# Shaping a minibinder against an Entotheonella ABM domain

The target is an ABM domain-containing protein from Entotheonella, possibly just one domain of it. Every structure and binding outcome here is predicted by a model, not measured.

Target sequence: MAVRIIVTMDAVPGKRDALAEAFNAICPEVEQEPGCQQYEMHQSLAHPNRLVLLEKWDDEASLKVHQERMSERRANGFNADDYRAERWVERFVD

Starting binder: SSDQKAVDMARKFFEKAVSGGKGYLASAYLVVKMAEKNPAVRKAFTEEQIESLKKLVEENRDEIMEYFS

Here is the predicted structure of the unmutated complex.
Amino acid sequence: MAVRIIVTMDAVPGKRDALAEAFNAICPEVEQEPGCQQYEMHQSLAHPNRLVLLEKWDDEASLKVHQERMSERRANGFNADDYRAERWVERFVD
Amino acid sequence: SSDQKAVDMARKFFEKAVSGGKGYLASAYLVVKMAEKNPAVRKAFTEEQIESLKKLVEENRDEIMEYFS
């Protein structure tokens, strides 16, 4: 069953572009991961400091492999935390 | 040099983990994971420090993995 993930983020003031660039640098690679149907960053029109990452994965197993790969990216220098003030995650299973 | 960069990064994650601030659980997980894969990182921490982080990670594993999206 497909898994949809929605990650809403508010950037630290002045850091929206840095936060967006951090994700844009990895999005093409993540899109090539097994089972990735979508991994795409969006910006709120009404709240320009708010970014929304839309993810869709073929199943729980592909999502878990991605989460492990993301932890490895974080361990190797991927940095979103310094640019992100708030974060909310919503999960939906089809 | 690459080992020293990994050690420096792991120390920064450790400071975040003990602070209890935002992302402290994910930082704890990262220290444990880096120490498992890199002996230079493991040597940078005492057994007590590593075991404390492992306990925190095990108690919160599901919440932690959601952080890595």

The binder is a helical protein of 69 residues. Its second helix rests Y29, L30 and M34 against the target helix bearing S71, R74 and A75, and M9 joins them from the first helix. The binder's tail, M65 to S69, lies along the same target helix and reaches the strand residues Y39 and R87. Nearby, binder K16 pairs with target D82, and binder K22 with target E86.

Each round alters the best design so far, called the parent.

## Round 1

What does L30->I + Y67->F + F68->I + S69->I do to the binder? It scores far below the parent, with no reliable pose.

All four are interface positions. Binder L30 and F68 lie against the target helix, Y67 hydrogen-bonds to target D81, and S69 makes backbone hydrogen bonds with target Y39 and H66. Three β-branched isoleucines and the loss of two hydroxyls could disturb much of this, but no single substitution can be blamed.

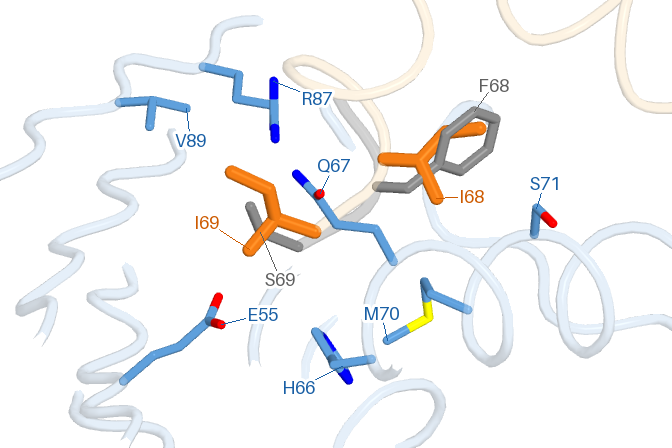
S69->I and F68->I near target H66, Q67, M70, S71 and R87, with old side chains gray, new ones orange and target residues blue. Dashes in these pictures mark polar contacts in a single prediction; the text follows the consensus of the predictions, so the two can differ.

## Round 2

How does M9->L fare in the first helix? This variant scores above the parent and replaces it.

Methionine rests on target A75, N76 and G77, whereas leucine only grazes R74, A75 and G77. Meanwhile, binder S69 gains a hydrogen bond to target R87. The lighter contact does not itself explain the gain, though a shorter hydrophobic side chain may let the binder settle differently.

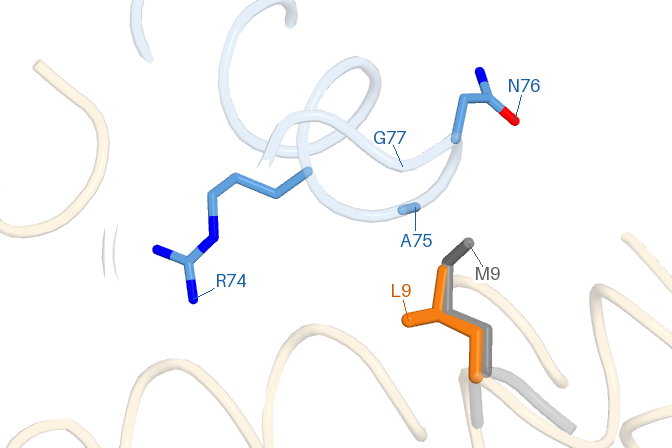
M9->L beside target R74, A75, N76 and G77.

## Round 3

And its neighbor, with D8->N? The design scores about level with the parent, which stays.

Neither residue makes a lasting contact with the target, so the charge removed from the first helix seems to matter little.

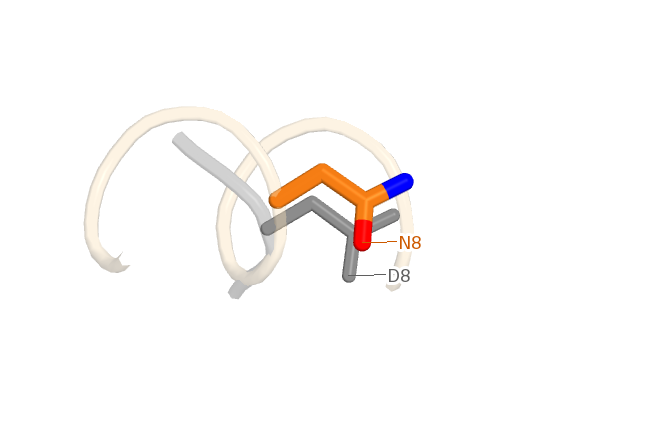
D8->N, with no target residue close enough to draw.

## Round 4

What comes of E66->D in the binder's fourth helix? There is little change, and the parent is kept.

Both acids hydrogen-bond to target R87 through the backbone, and the shorter aspartate adds a salt bridge to target R91. Exposed charges pair well with water too, which may be why the new bridge earns so little.

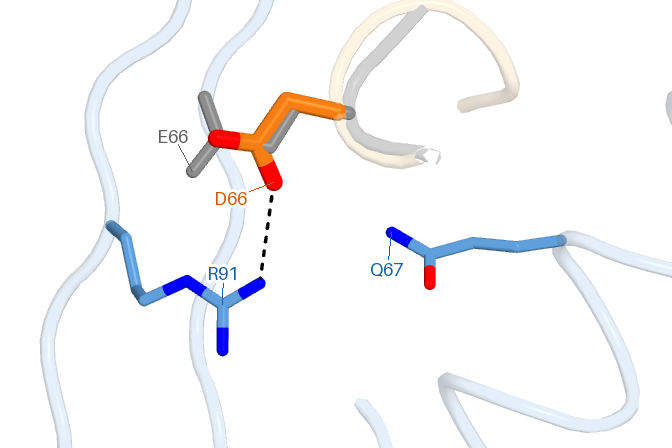
E66->D with target Q67 and R91.

## Round 5

Where does F13->W + Y29->E + K33->Q + F68->V leave the design? Far below the parent, and without a dependable placement.

Binder Y29 and K33 both engage target E68, by a hydrogen bond and a salt bridge. The variant removes the positive partner and puts an acid near that acid. It also shrinks binder F68 and enlarges F13, which just reaches target R74. Any of these could contribute.

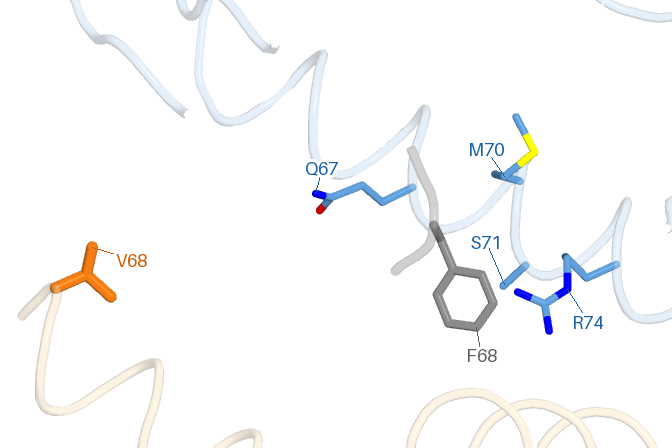
F68->V near target Q67, M70, S71 and R74, with the variant laid onto the earlier design's pose.

## Round 6

Does K16->R make a difference? Hardly any: it scores alongside the parent and is not carried forward.

In this parent, the first-helix lysine pairs with target D81. Arginine's broader charged group reaches both D81 and D82. Either base appears to suit this acidic patch.

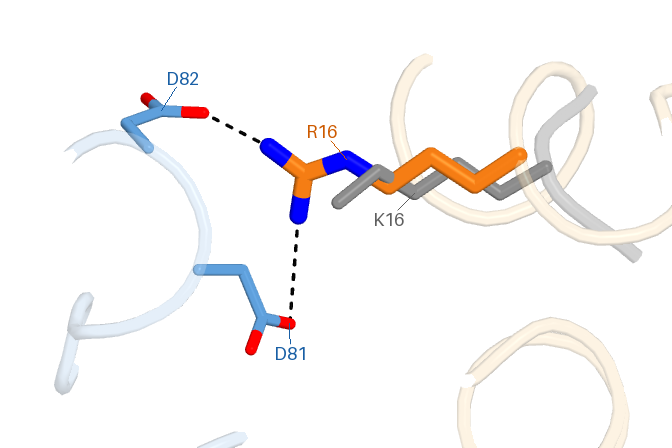
K16->R facing target D81 and D82.

## Round 7

What about F68->Y, which adds one hydroxyl? It scores far below the parent, and the model cannot place it with confidence.

This substitution stands alone, so the loss belongs to it. In the binder's terminal loop, phenylalanine nestles against target Q67, M70, S71 and R74. A hydroxyl needs extra room and a hydrogen-bond partner, and this site probably lacks one or both.

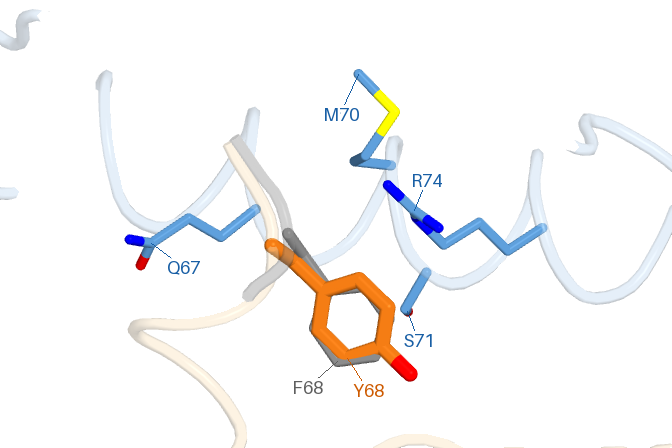
F68->Y among target Q67, M70, S71 and R74.

## Round 8

How does the binder respond to Y29->F + M34->I + E66->L + F68->W? It drops far below the parent, with no trustworthy pose.

Binder position 29 loses the hydroxyl suited to bonding with target E68, position 34 becomes branched beside target A75, and position 66 loses its charge near target R87. Tryptophan may also crowd the site that disfavored tyrosine, though its share is unknown.

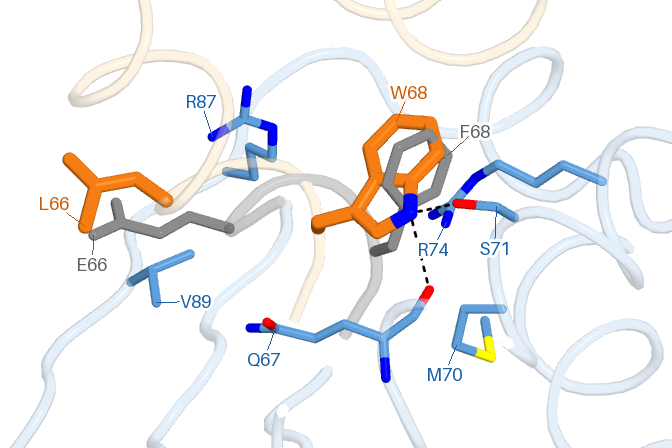
F68->W and E66->L near target Q67, M70, S71, R74 and R87.

## Round 9

What happens with L9->M + K22->V? The pair scores far below the parent.

Methionine returns to target A75 and N76, and the bond from binder S69 to target R87 disappears. The loop lysine had hydrogen-bonded to the backbone of target A85 and paired with E86, while valine merely brushes A85. A new hydrogen bond from binder K33 to target S71 does not compensate. Round 2 already favors leucine at position 9, and losing the lysine's long polar reach probably adds to the cost.

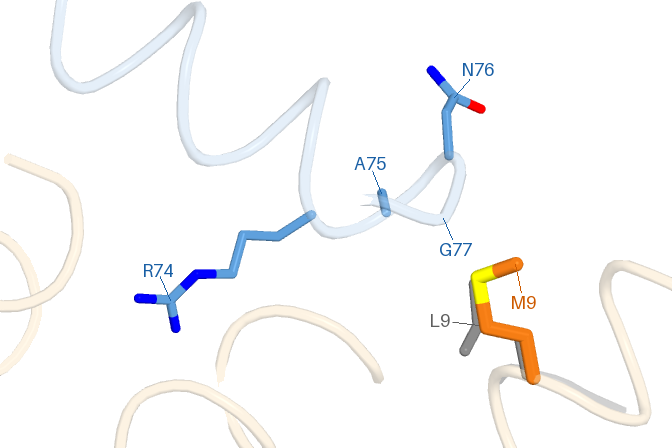
L9->M beside target R74, A75, N76 and G77.

## Round 10

How does L9->A + K22->Y + M65->I + E66->K compare? It lands far below the parent, its pose uncertain.

Alanine offers less surface toward target A75, and tyrosine cannot form a salt bridge with target E86. In the binder's fourth helix, isoleucine replaces a flexible chain lying on target Q67, and lysine brings positive charge near target R87. These possible costs cannot be separated.

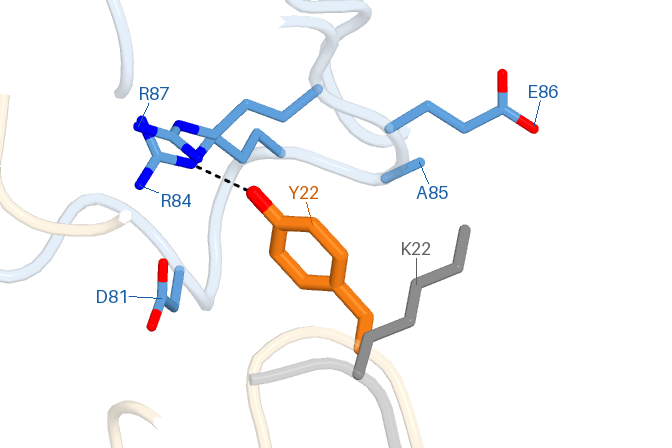
K22->Y near target D81, R84, A85, E86 and R87.

## Round 11

What is the effect of S19->T + Y67->S? The variant scores above the parent and takes its place.

Binder position 19 has no stable target contact with either residue. In the parent, binder Y67 only skims target R74 and R87, while serine makes a backbone hydrogen bond to R87. Dropping an underused ring may let the main chain approach the target strand, although threonine could also be helping.

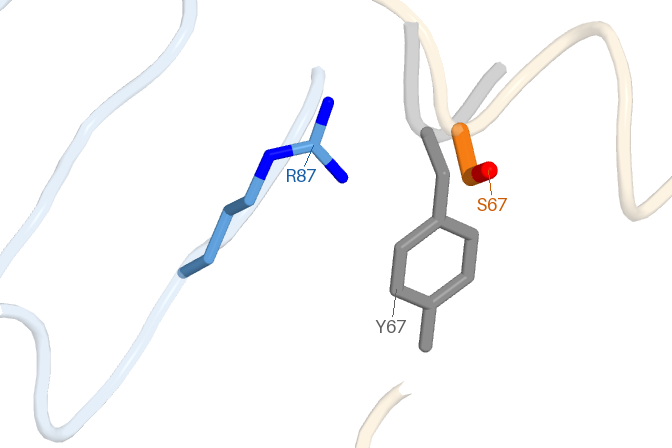
Y67->S next to target R87.

## Round 12

Now, what of K12->R + Y29->A + M34->F + F68->L? Far below the parent is where it scores, with no convincing placement.

Arginine could in principle preserve binder K12's salt bridge with target D82. The other substitutions reshape the face meeting the target helix, removing rings near S71 and adding one near A75. A poorer fit there is plausible but unproven.

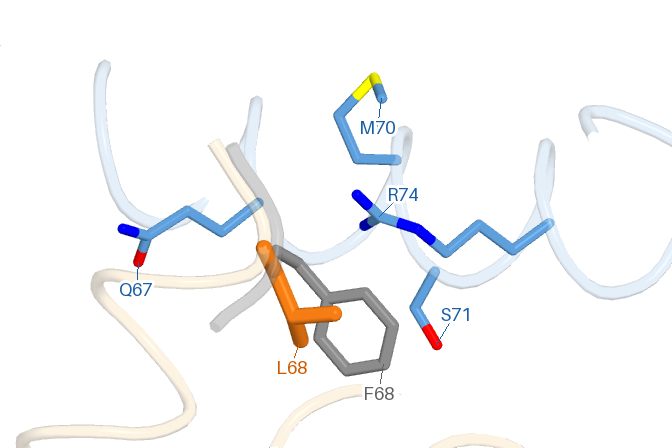
F68->L among target Q67, M70, S71 and R74.

## Round 13

Does V7->I move the result? It scores much the same as the parent, so valine stays.

This first-helix position has no sustained target contact before or after, and the binder apparently absorbs the extra carbon.

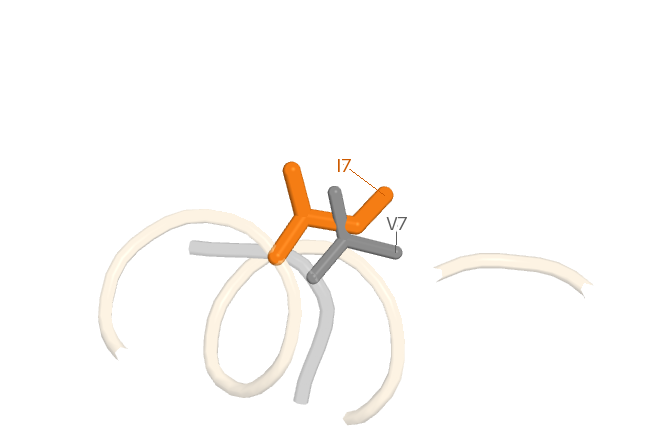
V7->I, with no target residue close enough to draw.

## Round 14

What follows from L9->Q? On its own, it takes the design far below the parent.

Leucine lightly touches target R74 through G77. Glutamine keeps no steady contact, and the salt bridge from binder K12 to target D82 goes as well. A polar amide presumably prefers water to the methyl group of target A75. Even a light hydrophobic contact may help position a helix.

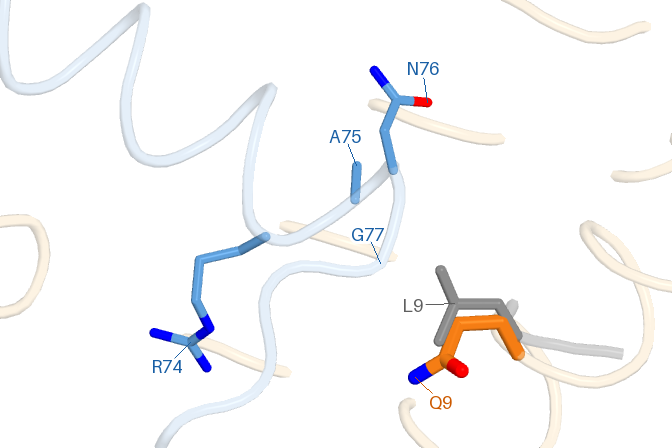
L9->Q beside target R74, A75, N76 and G77.

## Round 15

What does Q4->E + D8->N + E47->D + S52->N amount to? It scores roughly even with the parent, which remains.

These positions lie in the binder's first and fourth helices, and none holds a target contact in either form. Modest polar exchanges away from the interface seem well tolerated.

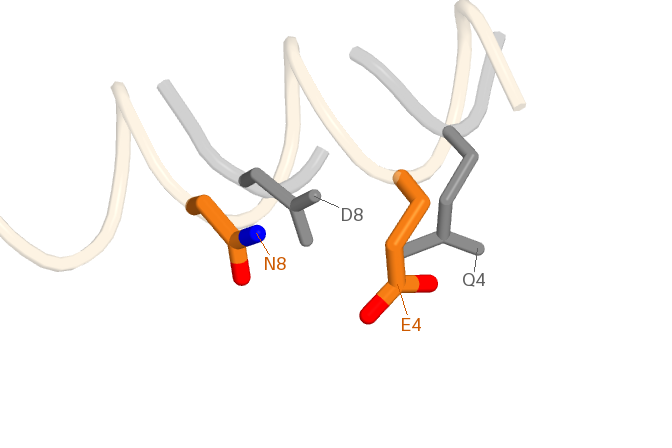
Q4->E and D8->N, with no target residue close enough to draw.

## Round 16

How does L30->P + S67->K turn out? The design falls far below the parent and has no well-defined pose.

Binder L30 covers target S71, R74 and A75. Proline gives up much of that surface and tends to break helices. Lysine, meanwhile, puts a long positive chain where serine's backbone bonds to target R87. Either or both could be responsible.

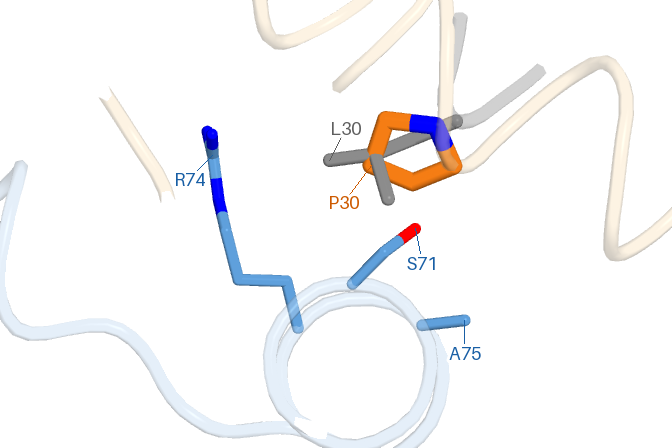
L30->P against target S71, R74 and A75.

## Round 17

And what does E15->K + A40->V + R61->I + E66->D bring? It scores above the parent and becomes the new one.

Binder positions 15, 40 and 61, in the first, third and fourth helices, make no persistent target contact before or after. At binder position 66, a faint touch on target Q67 and R87 shifts to Q67 and R91, and this substitution alone changed little on the parent of round 4. The contacts do not explain the gain, which might come from the binder's own packing or charge distribution.

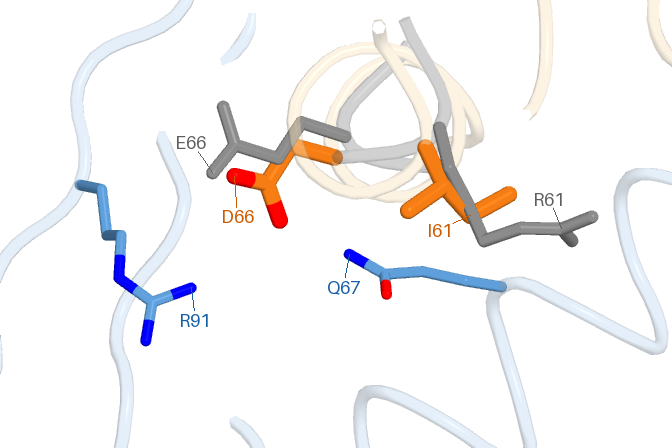
E66->D and R61->I, with target Q67 and R91.

## Round 18

Where does F13->L + Y29->N + M65->F + D66->A rank? It scores far below the parent, with no credible placement.

The binder loses one ring near target R74 and another resting on target S71. A rigid ring replaces the methionine lying along target Q67 and E68, and an acid near target R91 is removed. Altered packing is a likely cause, but no substitution is isolated.

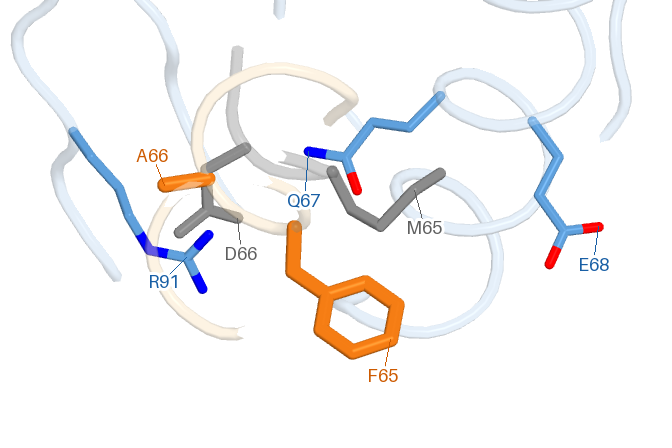
M65->F and D66->A near target Q67, E68 and R91, with the variant laid onto the earlier design's pose.

## Round 19

What results from K12->Y + F13->H + K22->A + F68->V? The variant ends up far below the parent, and its pose is unresolved.

It removes the binder lysines that reach target D82 and the backbone of A85, and makes position 13 more polar near target R74. Valine at binder position 68 also covers less of the target helix than phenylalanine. Several supports probably weaken together.

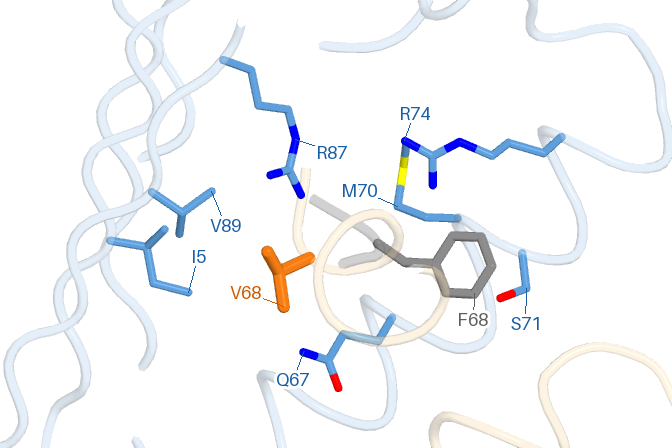
F68->V near target Q67, M70, S71, R74 and R87.

## What the target wants

The best design comes from round 17 and carries M9->L + E15->K + S19->T + A40->V + R61->I + E66->D + Y67->S. It scores far above the start, with a confidently predicted interface.

Final binder: SSDQKAVDLARKFFKKAVTGGKGYLASAYLVVKMAEKNPVVRKAFTEEQIESLKKLVEENIDEIMDSFS

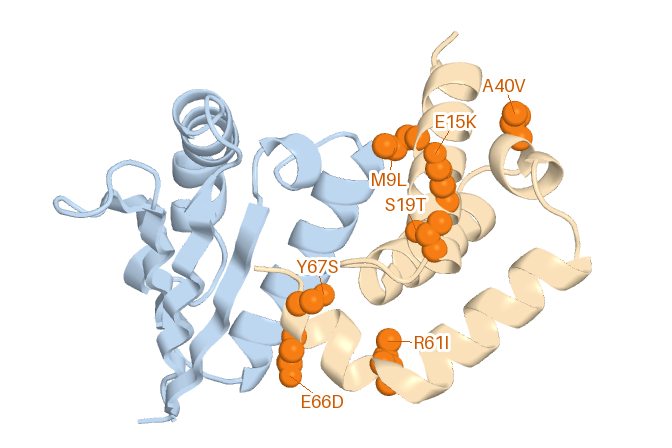
The whole final complex, with the target pale blue, the binder pale orange and side chains that differ from the start as orange spheres.

The predictions favor hydrophobic cover for the target helix from Q67 to A75. Single substitutions give the firmest evidence: binder position 68 prefers phenylalanine to tyrosine, and position 9 prefers leucine to methionine or glutamine. Binder Y29, L30, M34 and M65 complete this face. Every variant replacing them scores far lower, though always with other changes present.

Around that face, the favored design sets positive side chains at binder positions 12 and 16 against target D82 and D81, with lysine or arginine serving at 16. Binder K22 reaches the backbone of target A85. In the tail, small serines at 67 and 69 accompany hydrogen bonds to target R87, Y39 and H66, mostly through the backbone.

The predictions argue against a polar side chain at binder position 9, replacing F68, or changing several contact residues at once. Extra salt bridges alone bring little predicted benefit, and conservative substitutions away from the interface are generally tolerated.